# Editing a two-helix minibinder against a fungal Myb-like protein

The surface this binder covers is mostly helical, with loops at its edges, and it mixes acidic side chains with leucines and prolines. It belongs to a Myb-like domain-containing protein from Aspergillaceae, and the sequence shown may be just one domain.

Target: MSFFDDYPAFKLDPSAPITAEFKRLANQRHWKKGSKTWRNMWNRFTTMEYEELIGNHLAGLDGWRDLCEELDLPGPFDSIRQCKKALSKVHVNIVDVLESRLLDRKPRKFPNKHALAAYTRDSGKFMSRDLAKQDGLLKVLLRRLL

Starting binder, 74 residues: SPETREEKRERIPRHLRFIAHWAREVVRDYIEYKKYKDEGNHPEIVAKLAQMIRRKIQLVIKDIAFIIDILESM

All structures and binding effects here are computed, and none has been tested experimentally. At each step, a script edits the best design so far, the incumbent, and the variant is compared with it.

## Step 1: R14Q

Problem: Does the R14Q variant hold the target more tightly?

Solution: Seemingly not; its predicted grip loosens sharply. In the binder's first helix, R14 lies against target D66 and E70 and forms salt bridges with E70 and D104. With glutamine, no reliable pose emerges, suggesting that this acidic patch needs the positive charge.

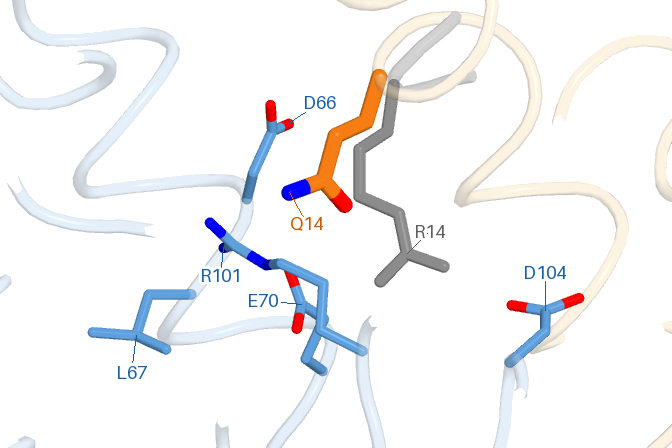
R14Q overlaid on the earlier pose, with the old side chain gray, the new one orange, and target residues including D66, E70 and D104 blue. Dashes in these pictures mark polar contacts in a single prediction; the text goes by what most predictions agree on, which may be fewer bonds.

## Step 2: P2S and F18H

Problem: Do P2S and F18H compromise binding?

Solution: Yes, severely, by prediction. Binder loop position 2 makes no lasting contact either way. In the first helix, F18 rests on target H57 and R101, whereas histidine hydrogen-bonds to target D66. Binder R14 also ends up near the like-charged target R101. Lost aromatic packing may matter, though neither edit is isolated.

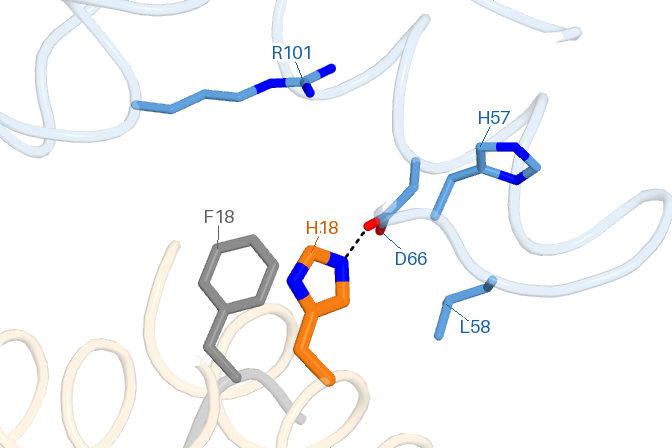
F18H with target H57, D66 and R101.

## Step 3: A47R and F66M

Problem: Is binding better after A47R and F66M, or not?

Solution: Not; it is predicted to be far worse. In the binder's second helix, A47 grazes target P8, and F66 covers target L103 and D104. The variant has no dependable pose. Arginine may crowd the proline, or flexible methionine may replace the flat ring poorly.

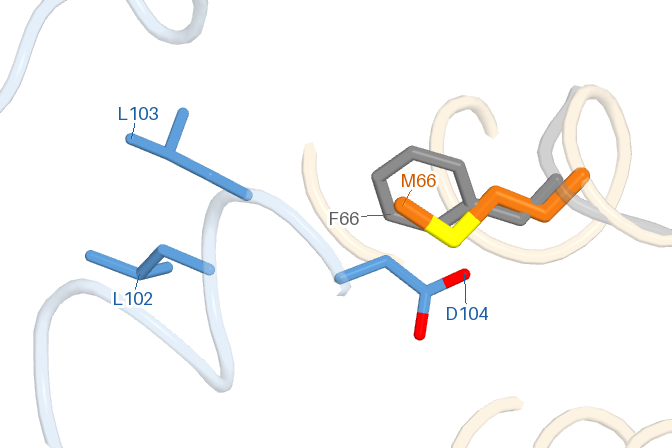
F66M with target L102, L103 and D104.

## Step 4: R17F and F66Y

Problem: Are R17F and F66Y a gain or a loss for binding?

Solution: Seemingly a heavy loss, and the modeled placement is uncertain. Binder R17, in the first helix, touches target D62 and pairs with target D66. Phenylalanine cannot form that salt bridge, while F66Y adds a hydroxyl to the ring beside target L103. Either could be responsible.

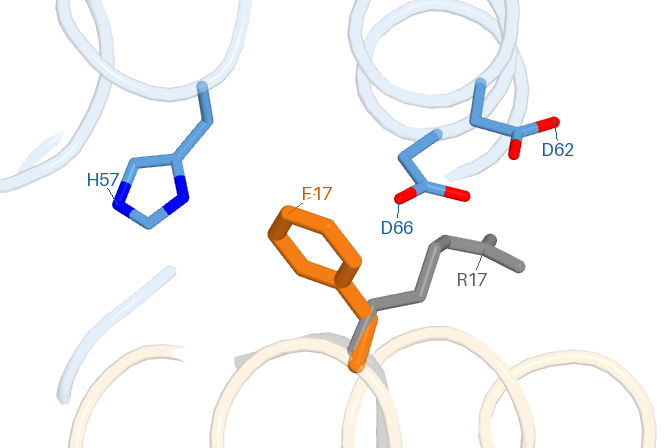
R17F overlaid on the earlier pose, with target H57, D62 and D66.

## Step 5: H15L and L16A

Problem: Could H15L and L16A weaken the interaction?

Solution: Yes, a large weakening is expected, with no convincing pose. Binder H15 donates or shares a hydrogen bond with target D104, which leucine's side chain cannot do. Its first-helix neighbor L16 has no steady target contact, but shrinking it might disturb the binder's own packing.

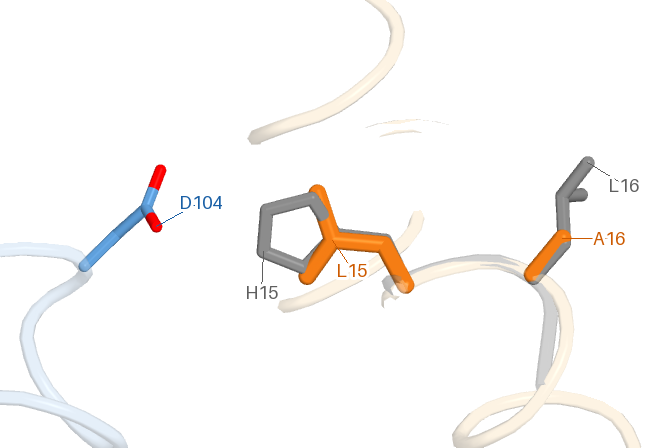
H15L and L16A overlaid on the earlier pose, with target D104.

## Step 6: F18T and L59Y

Problem: Does the variant with F18T and L59Y lose or gain affinity?

Solution: It loses a great deal of predicted affinity and cannot be placed confidently. Threonine removes the ring that meets target H57 and R101. Tyrosine enlarges binder L59, which only brushes target L102 from the second helix. Both a gap and crowding are plausible.

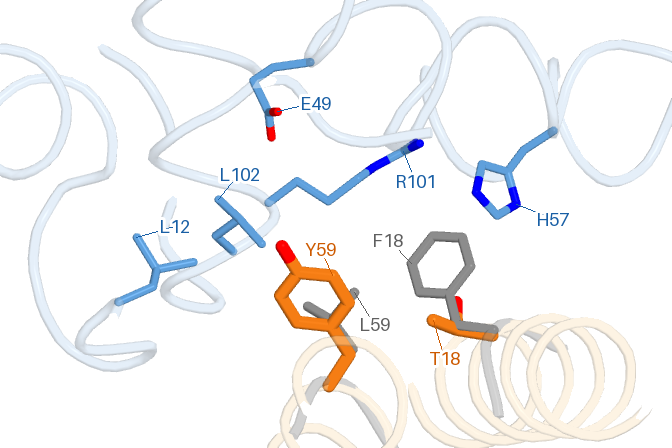
F18T and L59Y overlaid on the earlier pose, with target H57, R101 and L102.

## Step 7: E10R and H21Y

Problem: Do E10R and H21Y give a tighter hold?

Solution: Seemingly yes, and this variant becomes the incumbent. In the binder's first helix, Y21 leans on target H57 as H21 did, while position 10 has no steady contact before or after. Binder K62 loses its packing on target P14. The contacts don't explain the predicted gain: a larger ring or more positive charge facing an acidic surface could each help.

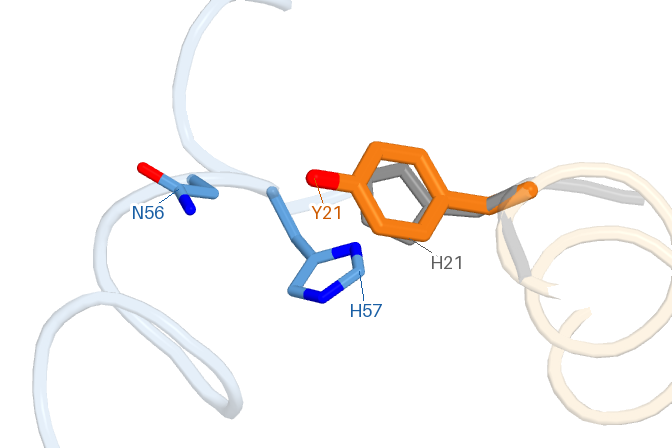
H21Y with target N56 and H57.

## Step 8: E3I and R17E

Problem: Do E3I and R17E compromise binding?

Solution: Yes, predicted binding suffers badly, and no trustworthy pose remains. Binder E3, in a loop, only skims target K106. R17E puts a negative charge where arginine met target D62 and D66, so repulsion is the likelier cause, though unproven in a paired edit.

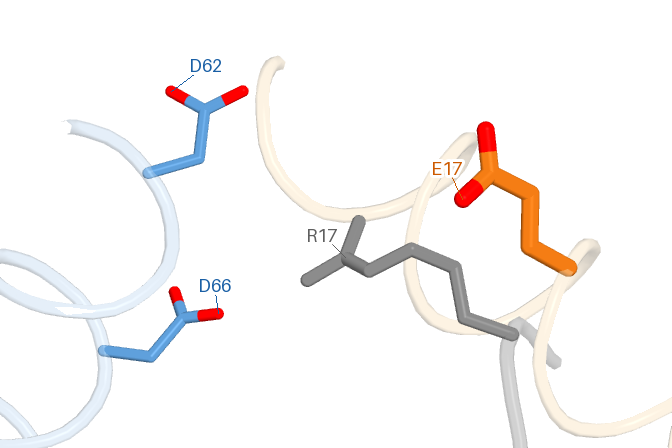
R17E with target D62 and D66.

## Step 9: R17N and L59R

Problem: Is binding better after R17N and L59R, or not?

Solution: Not; it is computed to be much worse, without a settled pose. Asparagine is too short and uncharged to reproduce binder R17's salt bridge to target D66. L59R brings charge to a spot in light contact with target L53 and L102. Both look chemically unfavorable.

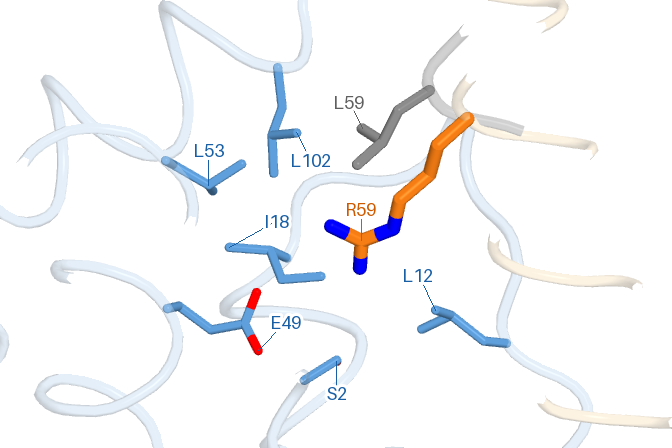
L59R with target residues including E49, L53 and L102.

## Step 10: F18V

Problem: Is F18V a gain or a loss for binding?

Solution: Seemingly a large loss. The modeled binder adopts a different pose, in which valine just grazes target E52, L53 and L102 instead of resting on H57 and R101. This lone edit suggests that hydrophobicity is insufficient here and that phenylalanine's size and shape help seat the helix.

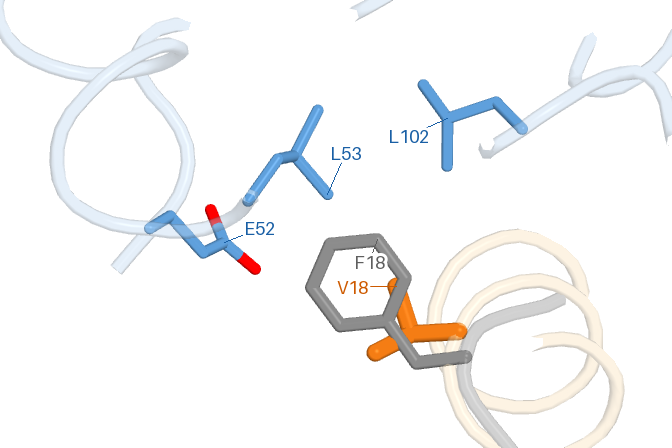
F18V with target E52, L53 and L102, the old binder overlaid on the new pose.

## Step 11: Q51S

Problem: Could Q51S weaken the interaction?

Solution: Unlikely; it should strengthen it, and the variant takes over as incumbent. In the binder's second helix, serine keeps glutamine's contacts with target D5 and P8 and adds a hydrogen bond to D5. Binder M52 gains packing on target M1 and a backbone hydrogen bond to D5. The shorter side chain probably lets the helix settle closer.

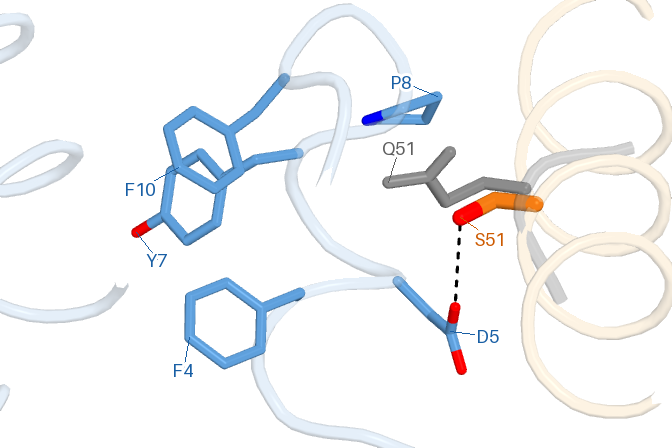
Q51S with target residues including D5 and P8.

## Step 12: W22Y

Problem: Does W22Y lose or gain affinity?

Solution: Neither, by prediction, so the incumbent stays. Binder W22, in the first helix, spreads across target E52, L53 and H57. Tyrosine keeps the H57 packing and hydrogen-bonds to H57 and the E52 backbone. Binder L59 now meets L53, and binder K62 swaps its hydrogen bond to target L102 for packing. These trades appear to cancel.

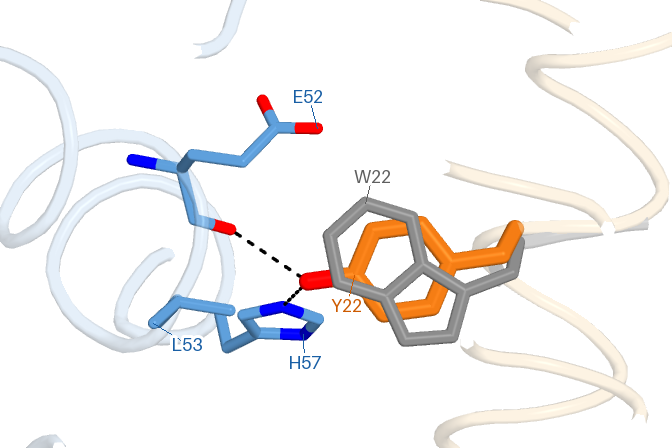
W22Y with target E52, L53 and H57.

## Step 13: K48L

Problem: Does the K48L variant hold on more tightly?

Solution: Seemingly not; its modeled grip is far looser. Leucine retains second-helix K48's packing on target M1 and D5 but loses the salt bridge to D6. Binder A47 and S51 also come off target P8, and binder R11 stops packing on D104. The charge pair may anchor this end of the interface.

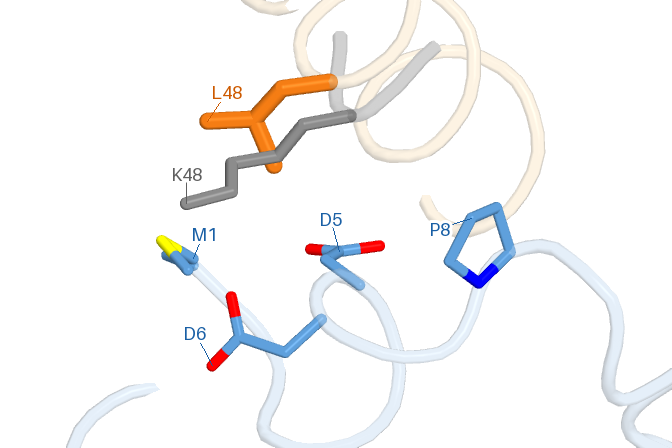
K48L with target M1, D5, D6 and P8.

## Step 14: K48Y

Problem: Does K48Y compromise binding?

Solution: Yes, a steep decline is predicted, with no credible pose. Tyrosine offers packing surface and a hydroxyl, but no charge to pair with target D6. Together with the leucine result, this points to lysine's positive charge as the important feature.

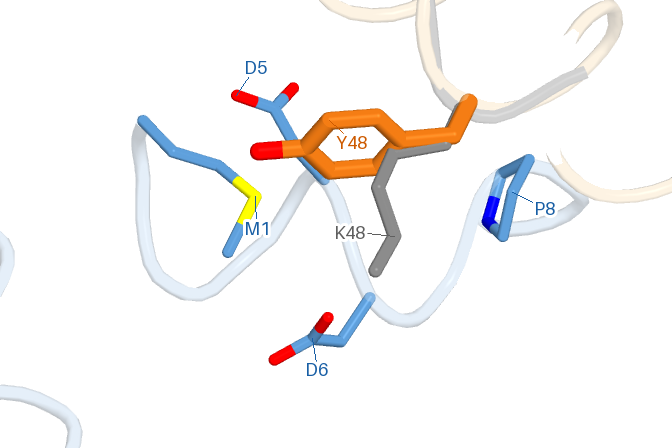
K48Y overlaid on the earlier pose, with target M1, D5, D6 and P8.

## Step 15: W22Y and E39A

Problem: Is binding better after W22Y and E39A, or not?

Solution: Not better; it is predicted to be about unchanged, and neither edit is kept. Binder Y22 again trades tryptophan's broad packing for hydrogen bonds to target E52 and H57, while binder L59 reaches L53. First-helix position 39 has no steady contact as either residue and seems to matter little.

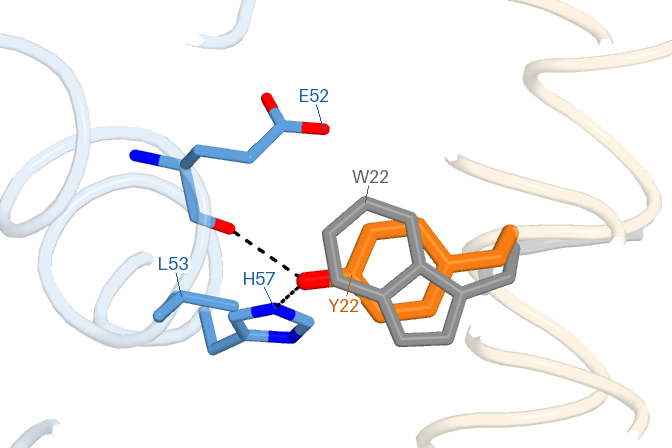
W22Y with target E52, L53 and H57.

## Step 16: R55E

Problem: Is R55E a gain or a loss for binding?

Solution: Seemingly a major loss, leaving the modeled pose unresolved. From the binder's second helix, R55 hydrogen-bonds to target S2, lies along L12 and forms a salt bridge with E49. Glutamate presumably turns that last attraction into repulsion.

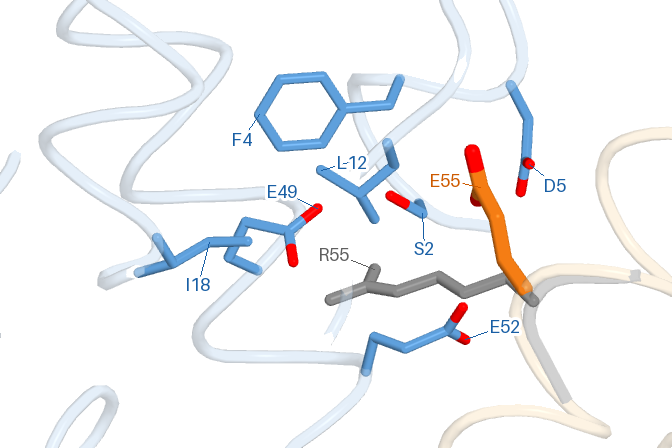
R55E overlaid on the earlier pose, with target residues including S2, L12 and E49.

## Step 17: W22Y and D63N

Problem: Could W22Y and D63N weaken the interaction?

Solution: Yes, they likely weaken it. Binder Y22 repeats its earlier contacts, and second-helix position 63 has no steady ones. However, binder R11 and H15 lose packing on target D104, and binder R14 loses packing on E70 and nears target R101. Since W22Y alone looks neutral, D63N probably acts indirectly, at least in this combination.

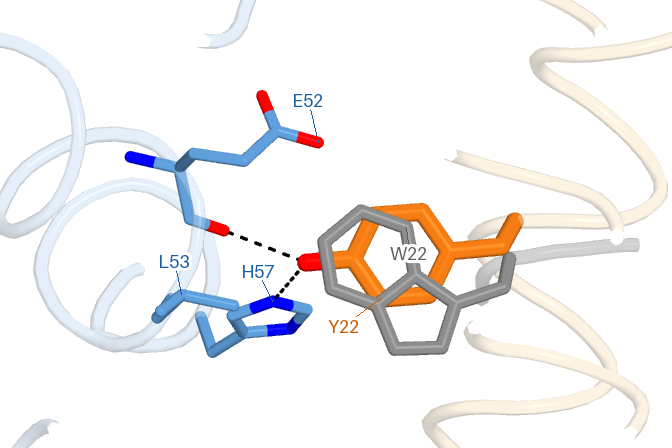
W22Y with target E52, L53 and H57.

## Step 18: F18I and K62H

Problem: Does the variant with F18I and K62H lose or gain affinity?

Solution: Predicted affinity drops greatly, and the pose becomes unreliable. Isoleucine removes the binder's ring from target R101. In the second helix, binder K62 hydrogen-bonds to the backbones of target P14 and L102, a span that shorter histidine may not manage. The two effects cannot be separated.

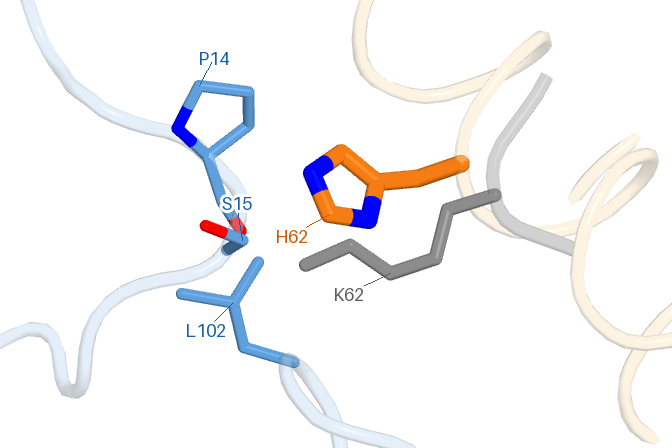
K62H with target P14, S15 and L102.

## The resulting design

The best design comes from step 11 and carries E10R, H21Y and Q51S. It is predicted to bind far better than the start, with a confidently modeled interface.

Final binder: SPETREEKRRRIPRHLRFIAYWAREVVRDYIEYKKYKDEGNHPEIVAKLASMIRRKIQLVIKDIAFIIDILESM

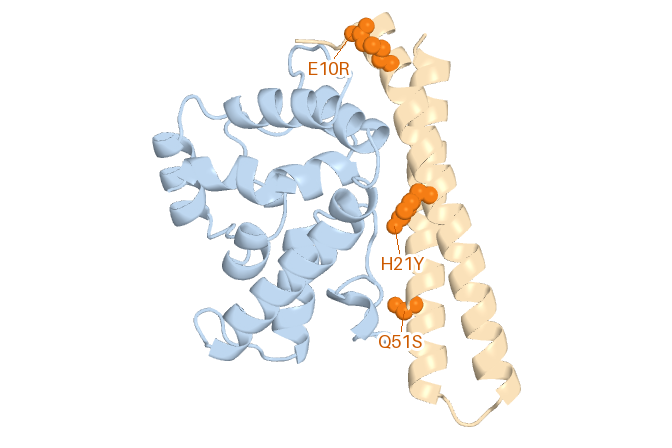
The final complex, with the target pale blue, the binder pale orange and the changed side chains as orange spheres.

## What this target wants

The predictions favor positive side chains facing the target's acids: binder R14 at E70 and D104, K48 at D6, and R55 at E49. Binder R17 at target D66 fits this pattern, though it is only edited in pairs. Binder R11 and H15 also engage target D104, and binder K62 reaches the target's backbone.

Aromatic rings supply much of the packing. The models favor binder F18 against target R101, and accept tryptophan or tyrosine at binder position 22 near target H57. Binder Y21 and F66 belong to the best design, although their separate contributions are unknown. At binder position 51, small, polar serine is favored beside target D5.

The predictions argue against neutralizing or reversing the salt-bridging charges, shrinking F18, or assuming that a residue without target contacts is free to change.